Mutational analysis of an antibody Fv against a clostridial metallopeptidase family protein

The binder, an antibody Fv, covers a surface of β-strands, flanking loops and neighbouring helices on a metallopeptidase family protein from Clostridia. All structures and binding effects described here are computed, and none has been measured.

Target sequence: MSVISIERFGDILDELAQELPGEFYDELNLGVCLEPSPKLHPQARGNDLYILGEYSCSSMGRGVVIYYGSFERLFGDLSEDGLKDEIRKTLRHEFRHHMEGRAGERGLEIEDENNLKGYLNS

Starting Fv: VH: EVQLQESGAELVRPGTSVKMSCKAAGYTFTKYFMGWVKQRPGHGLEWIGDINPRNGGTNYNEKFKGKATLTADTSSSTAYMQLSSLTSEDSALYYCARSKSRFIKIFAYWGQGTLVTVSA VL: DIVMTQSPASLSASVGETVTITCRASENLYQNLTWYQQKQGKSPQLLVYNRNDLAEGVPSRFSGSGSGTQFSLKINSLQPEDFGSYYCQHMYFLLYTFGTGTKLEIK

Computed backbone of the complex, before any changes:
Amino acid sequence: MSVISIERFGDILDELAQELPGEFYDELNLGVCLEPSPKLHPQARGNDLYILGEYSCSSMGRGVVIYYGSFERLFGDLSEDGLKDEIRKTLRHEFRHHMEGRAGERGLEIEDENNLKGYLNS
Amino acid sequence: EVQLQESGAELVRPGTSVKMSCKAAGYTFTKYFMGWVKQRPGHGLEWIGDINPRNGGTNYNEKFKGKATLTADTSSSTAYMQLSSLTSEDSALYYCARSKSRFIKIFAYWGQGTLVTVSA
Amino acid sequence: DIVMTQSPASLSASVGETVTITCRASENLYQNLTWYQQKQGKSPQLLVYNRNDLAEGVPSRFSGSGSGTQFSLKINSLQPEDFGSYYCQHMYFLLYTFGTGTKLEIK
Repeated sequence: MSVISIERFGDILDELAQELPGEFYDELNLGVCLEPSPKLHPQARGNDLYILGEYSCSSMGRGVVIYYGSFERLFGDLSEDGLKDEIRKTLRHEFRHHMEGRAGERGLEIEDENNLKGYLNS
Repeated sequence: EVQLQESGAELVRPGTSVKMSCKAAGYTFTKYFMGWVKQRPGHGLEWIGDINPRNGGTNYNEKFKGKATLTADTSSSTAYMQLSSLTSEDSALYYCARSKSRFIKIFAYWGQGTLVTVSA
Repeated sequence: DIVMTQSPASLSASVGETVTITCRASENLYQNLTWYQQKQGKSPQLLVYNRNDLAEGVPSRFSGSGSGTQFSLKINSLQPEDFGSYYCQHMYFLLYTFGTGTKLEIK
């Protein structure tokens, strides 16, 4: 099993971050952070519900976290191109939270809650 | 080779301001956050804040809001920190530090430190 | 705020000994724990990150371990250049918290 290094992951993330319009970074004072550790969802029933990314809005400001360790655990068997597609999806999902949060919308939060309810009831 | 060269020691009076610099070399200045850290004997290390040189965005430790102001000049690849309303508690060694990578934000490269002495 | 307490605060050891320094956190840090080394009169230097990943150029006699709220830095077969101060540190979303520090002195 071949897993790309966190350094290579970071290079891919940099490429993907450059695809986003500059205004998407408005009010994102904490920027994008790549965390080496995985994050298991608190309500996971096994090693099968990892958090890939998070959008945070707190008294410190607004930021996006991408969890390298979670990708390693869930997508360790993907080709680099496949992994890049999953990183792109995750990054854009978190930025949509940012855009909705700035506009006062809750669409993605409701969708995430419904997906979790579906997991828990299966 | 990444190099962070900080400005020289400062002897200043209480109630004044001081502005120190951290000149970066050996990398693309705008790609990496620059942090600032305070060290007093017996008090260890304290994080002051960070700046993103690309867009000037800052993030401060609440303790240092109103005390420290971080800026960056991309044309000279230099980060600055200004300390205002100086007291004896501001006497310390101040480091600039660059993140390990663009997104791995731990401090991998450090300046030599700027000693600030506030004398009454 | 996260509080990070190191033990011991100071430690004397001889060249060739193996030592362990501990960092305890008031909250779960998962594996996101960093260690810095600061030699006397010098700037801090990154030693270990993500709990157990060695920074560039750090010899393999250094190792990190732990998770959650308790972490350790182990130094096998101390060398003269290993004496100095060691700080644990946590960072999440650019909120940095340093541990209280451990001074490692030559016996």

Binder residues are labelled HC (heavy chain) or LC (light chain), and unlabelled residues belong to the target. Numbering runs sequentially along each chain and follows no antibody scheme. In the starting model, CDR-H3 lies between the strand V32 to E35 and the helical residues I6, L13 and D14, while CDR-L3 covers L30, C33 and V65. Each variant is built from, and compared with, the best design so far, called the template.

1. HC F103Y with LC Q31G/N50S comes out far behind in the prediction. In the template, HC F103 rests against L13, D14, A17 and V32 and pairs its backbone with that of L34, whereas both LC residues only graze the target. The variant cannot be placed reliably, so the loss cannot be traced to one contact or mutation.

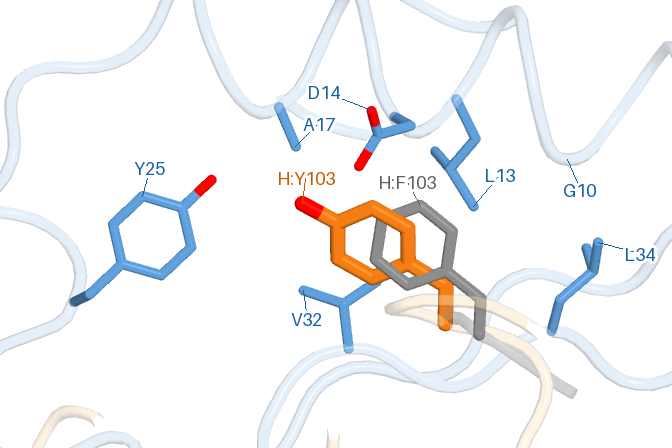
HC F103Y near L13, D14, A17, V32 and L34, with the old side chain gray, the new one orange and target residues blue. Here and below, any dashes link polar atoms that lie close in one sampled model; some don't hold up in repeat predictions, and the text doesn't count them.

2. LC L94F is predicted to be beneficial. The leucine reaches only L30, while the phenylalanine also meets C33, G63 and V65. The larger ring probably fills this mostly nonpolar patch better, outweighing the loss of contacts elsewhere, including the salt bridge from HC K100 to E7. This variant becomes the template.

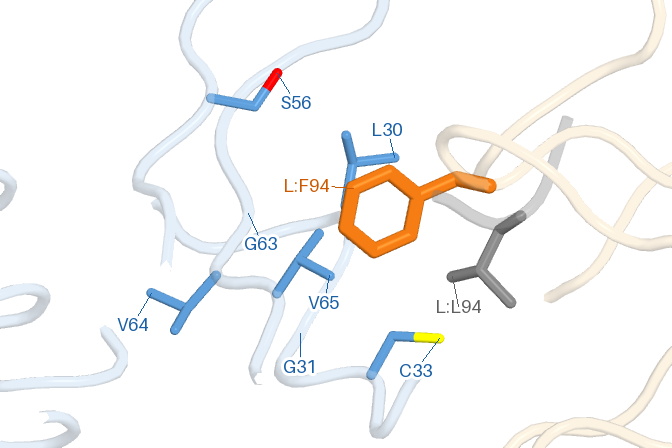
LC L94F with L30, C33, G63 and V65.

3. For LC Q31L, the predicted effect is negative. A marginal contact with E72 gives way to a backbone hydrogen bond to S37, while LC L29 loses its own bond to S37 and LC Y30 leaves P38. The leucine may shift CDR-L1 without burying its side chain in return.

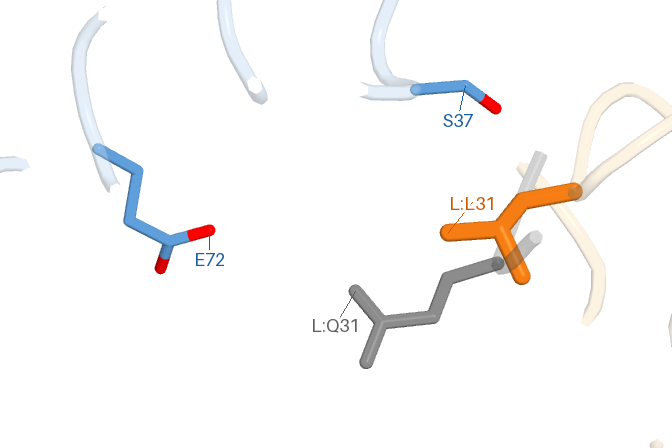
LC Q31L with S37 and E72.

4. HC F103H/I104F with LC D53N comes out ahead in the prediction. HC H103 gives up A17 but keeps the other contacts of the old ring and adds a hydrogen bond to D14. HC F104 extends the packing from I6 to L34 and P36, and LC N53 removes a negative charge close to E7. Each change could plausibly help, but none is isolated, and the gain comes despite a lost salt bridge between HC R102 and D14. All three are carried forward.

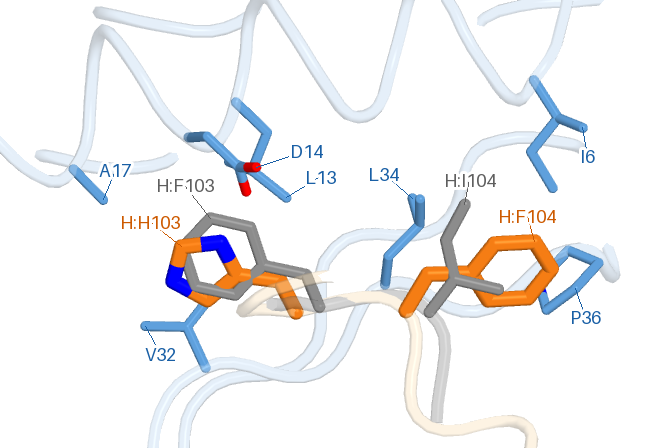
HC F103H/I104F with I6, L13, D14, V32, L34 and P36.

5. LC N32S is predicted to be neutral. The serine keeps the contact with P36 and adds S37, suggesting that either small polar side chain fits beside this loop. The template retains asparagine.

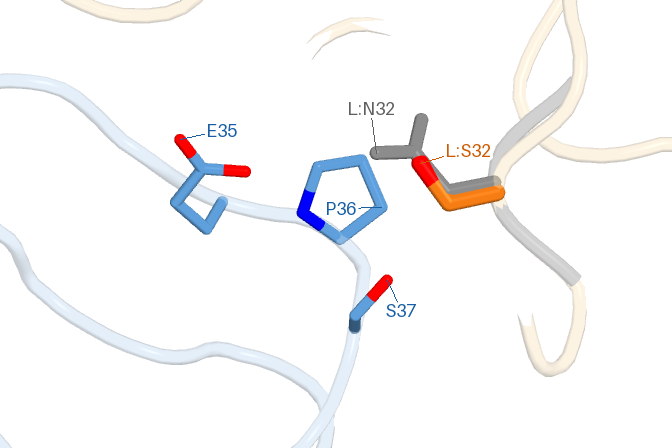
LC N32S beside E35, P36 and S37.

6. HC K31R leaves the prediction essentially unchanged and is not kept. The lysine has no stable partner, whereas the arginine forms a salt bridge with D14. That pairing may only just repay the cost of desolvating and ordering a flexible side chain.

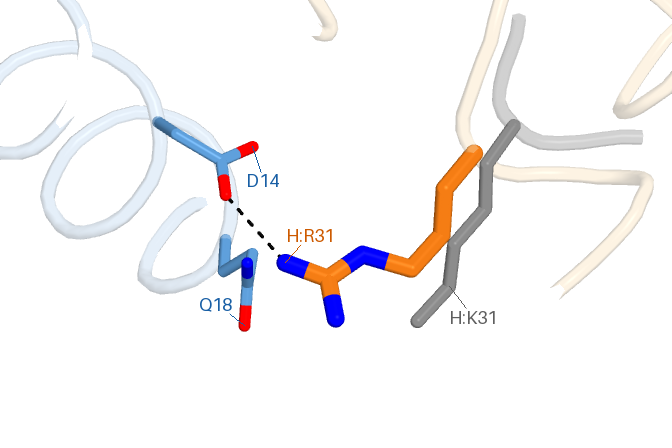
HC K31R with D14 and Q18.

7. HC F104Q gives a large predicted loss. The glutamine still touches I6 and L34 but misses P36, and the adjacent HC K105 loses its hold on L30 and C33. A polar amide appears to be a poor substitute for an aromatic ring on this hydrophobic surface.

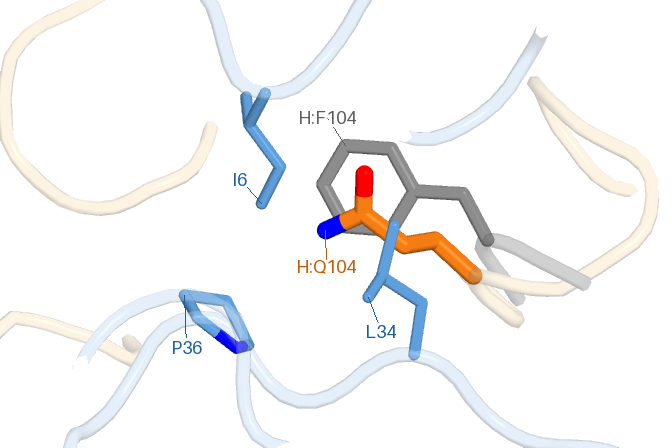
HC F104Q with I6, L34 and P36.

8. LC M91N is predicted to be strongly deleterious. The methionine lies against C33, and no dependable binding geometry emerges for the variant. A shorter, polar side chain may leave a gap near the centre of the interface, though there are no modelled contacts to confirm this.

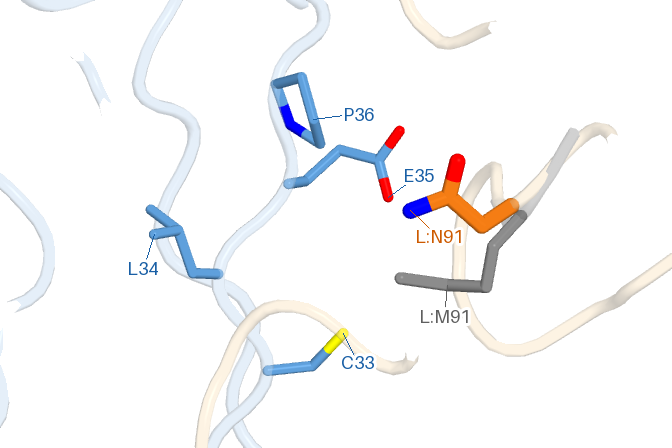
LC M91N, superimposed on the template's pose, with C33, L34, E35 and P36.

9. LC L95M comes out level with the template in the prediction. Both side chains only brush M60, so the exchange probably buries little extra surface. Leucine stays.

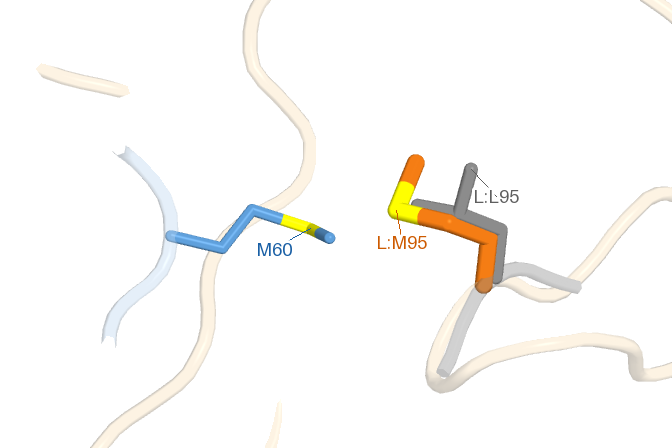
LC L95M beside M60.

10. The predicted effect of HC G57Y is negative. The glycine scarcely reaches N29, while the tyrosine lies along E27, L28 and N29 and hydrogen-bonds to the E27 backbone. However, HC H103 loses its hydrogen bond to D14, so added bulk at the rim may disturb the seating of CDR-H3.

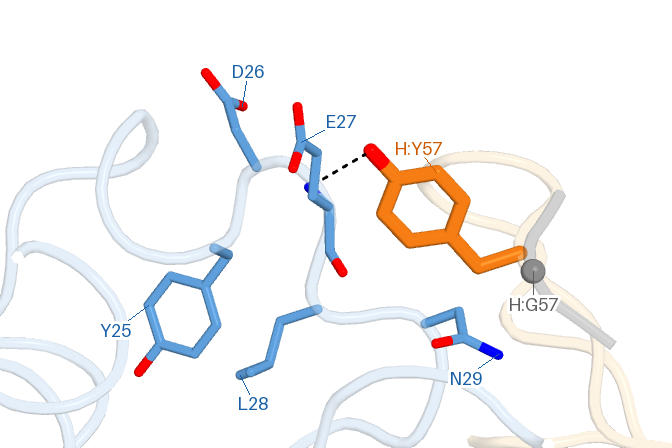
HC G57Y with target residues Y25 to N29.

11. HC H103Y falls far behind in the prediction. The tyrosine keeps the backbone pairing with L34 and reaches A17, but the hydrogen bond to D14 disappears and HC F104 lifts off L34. Phenylalanine made the same contacts as this tyrosine in earlier templates, so the added hydroxyl may also be hard to accommodate, which would fit variant 1 as well.

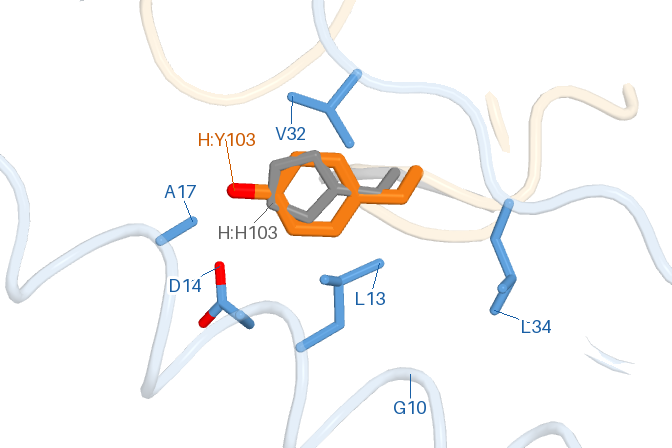
HC H103Y with L13, D14, A17, V32 and L34.

12. HC N59K results in a predicted loss. Both residues lean on L30. Elsewhere, LC F93 parts from E54 and LC Q31 gains a hydrogen bond to E72. These shifts do not clearly explain the outcome.

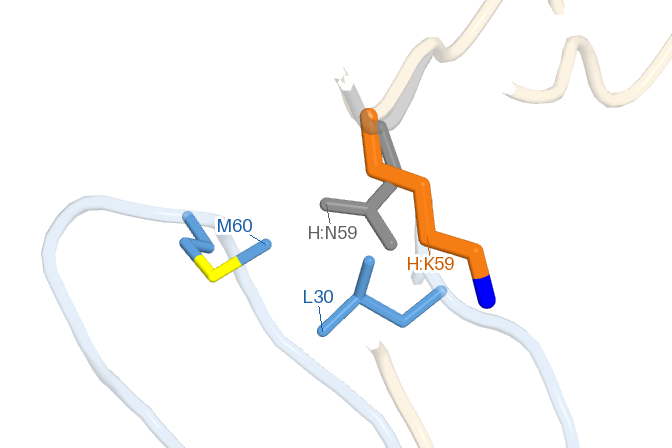
HC N59K with L30 and M60.

13. HC F33W/T58I with LC Y30E is predicted to be deleterious. HC W33 keeps L30 but loses G31, HC I58 preserves the backbone hydrogen bond to N29, and LC E30 touches S37 as well as P38. In CDR-H3, HC H103 trades its hydrogen bond to D14 for one to the V32 backbone, and HC K105 loses its bond to L30. This rearrangement may be the cost, but it cannot be assigned to one mutation.

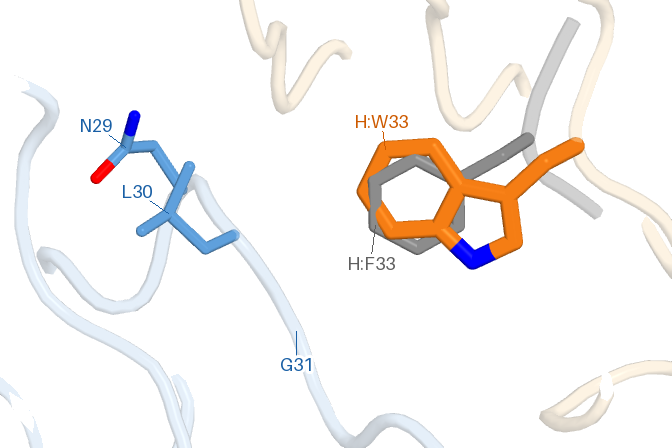
HC F33W with N29, L30 and G31.

14. For LC Y49G, the predicted effect is strongly negative. This framework tyrosine sits against I6 and hydrogen-bonds to E7, while the glycine makes no lasting contact. New interactions elsewhere, including a salt bridge from LC R51 to E72, apparently cannot replace the ring and its hydroxyl.

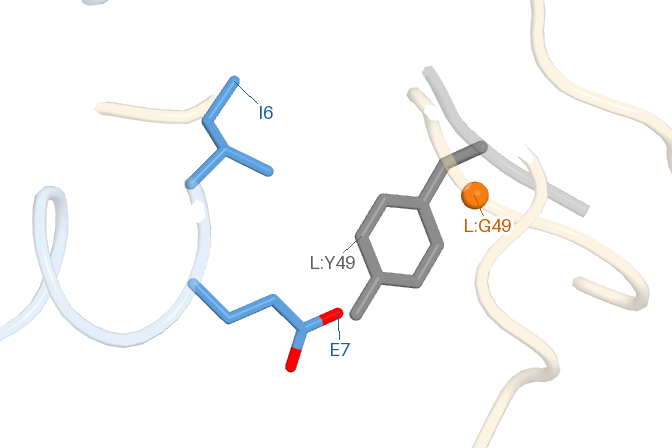
LC Y49G with I6 and E7.

15. LC Y92G produces a large predicted loss. The tyrosine lies against E35, and the variant's position on the target is uncertain. Glycine removes that packing surface and may also loosen CDR-L3.

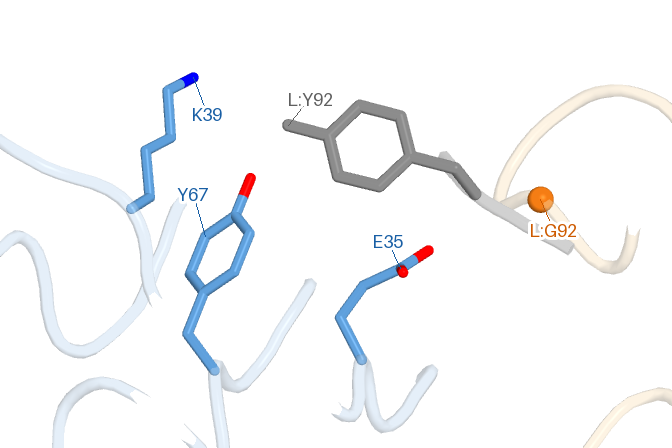
LC Y92G with E35, K39 and Y67.

16. HC F33W with LC F93Y/F94L comes out far behind in the prediction. HC W33 again loses G31, and LC Y93 moves from E54 and M60 towards L30 and C33. LC L94 touches L30 and M60 but gives up C33, G63 and V65. Undoing the gain of variant 2 probably contributes, although the three effects cannot be separated.

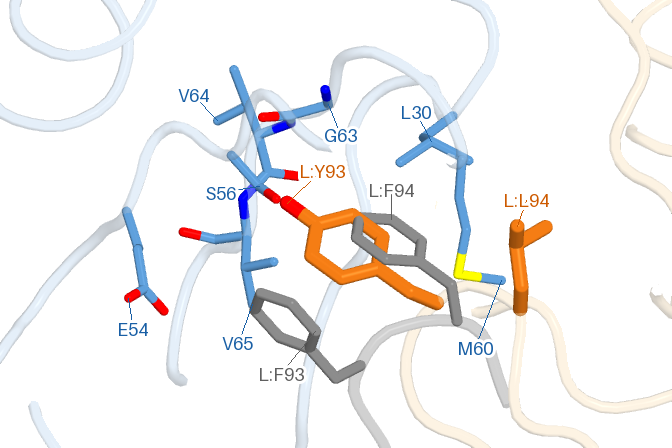
LC F93Y/F94L with L30, E54, S56, M60, G63 and V65.

17. HC R102P yields a predicted gain. In the template, the arginine only skims D14, Q18 and V32, whereas the proline sits directly against D14. Its ring also restricts the backbone, which may steady CDR-H3 just ahead of HC H103 and HC F104. The mutation is kept.

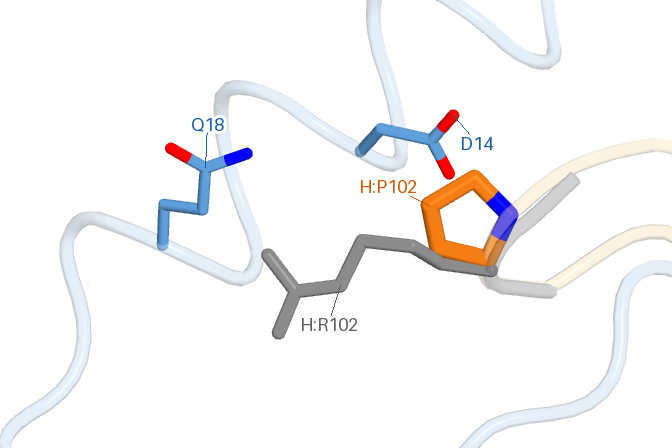
HC R102P with D14 and Q18.

Variant 17 is the best design overall and comes out far ahead of the starting Fv in the prediction, with a confidently modelled interface. It carries HC R102P/F103H/I104F and LC D53N/L94F.

Final Fv: VH: EVQLQESGAELVRPGTSVKMSCKAAGYTFTKYFMGWVKQRPGHGLEWIGDINPRNGGTNYNEKFKGKATLTADTSSSTAYMQLSSLTSEDSALYYCARSKSPHFKIFAYWGQGTLVTVSA VL: DIVMTQSPASLSASVGETVTITCRASENLYQNLTWYQQKQGKSPQLLVYNRNNLAEGVPSRFSGSGSGTQFSLKINSLQPEDFGSYYCQHMYFFLYTFGTGTKLEIK

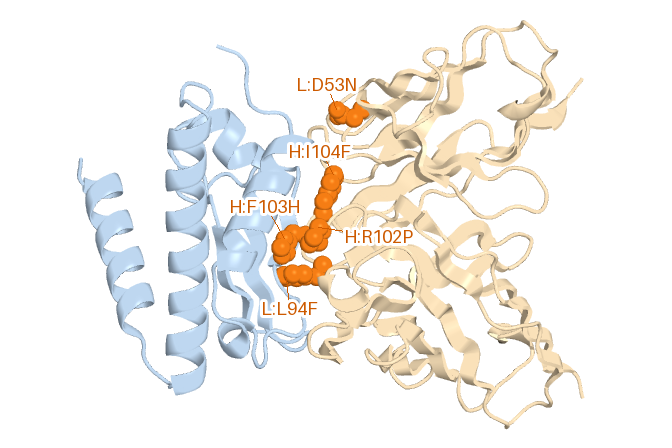
The whole final complex, with the target pale blue, the binder pale orange and the side chains that differ from the start as orange spheres.

The predictions favor a binder that packs CDR-H3 and CDR-L3 closely around the target segment from L30 to P36. In CDR-H3, they favor proline at HC 102 and phenylalanine at HC 104, the latter covering I6, L34 and P36. Between them, the best design has a histidine at HC 103 that bonds to D14 and the L34 backbone, although its advantage over phenylalanine is not tested alone.

On the light chain, the predictions favor methionine at LC 91 against C33, tyrosine at LC 92 against E35, and phenylalanine at LC 94 over L30, C33, G63 and V65. They also favor keeping the framework tyrosine at LC 49 beside I6 and E7. A neutral residue at LC 53 may help by avoiding repulsion from E7.

The changes they disfavor most are polar amides at HC 104 or LC 91, glycine at LC 49 or LC 92, and tyrosine at HC 103. Tyrosine at HC 57, lysine at HC 59 and leucine at LC 31 carry smaller predicted penalties. Extra salt bridges and rim contacts do not by themselves bring a predicted gain, and close, largely nonpolar packing at the centre appears to matter more.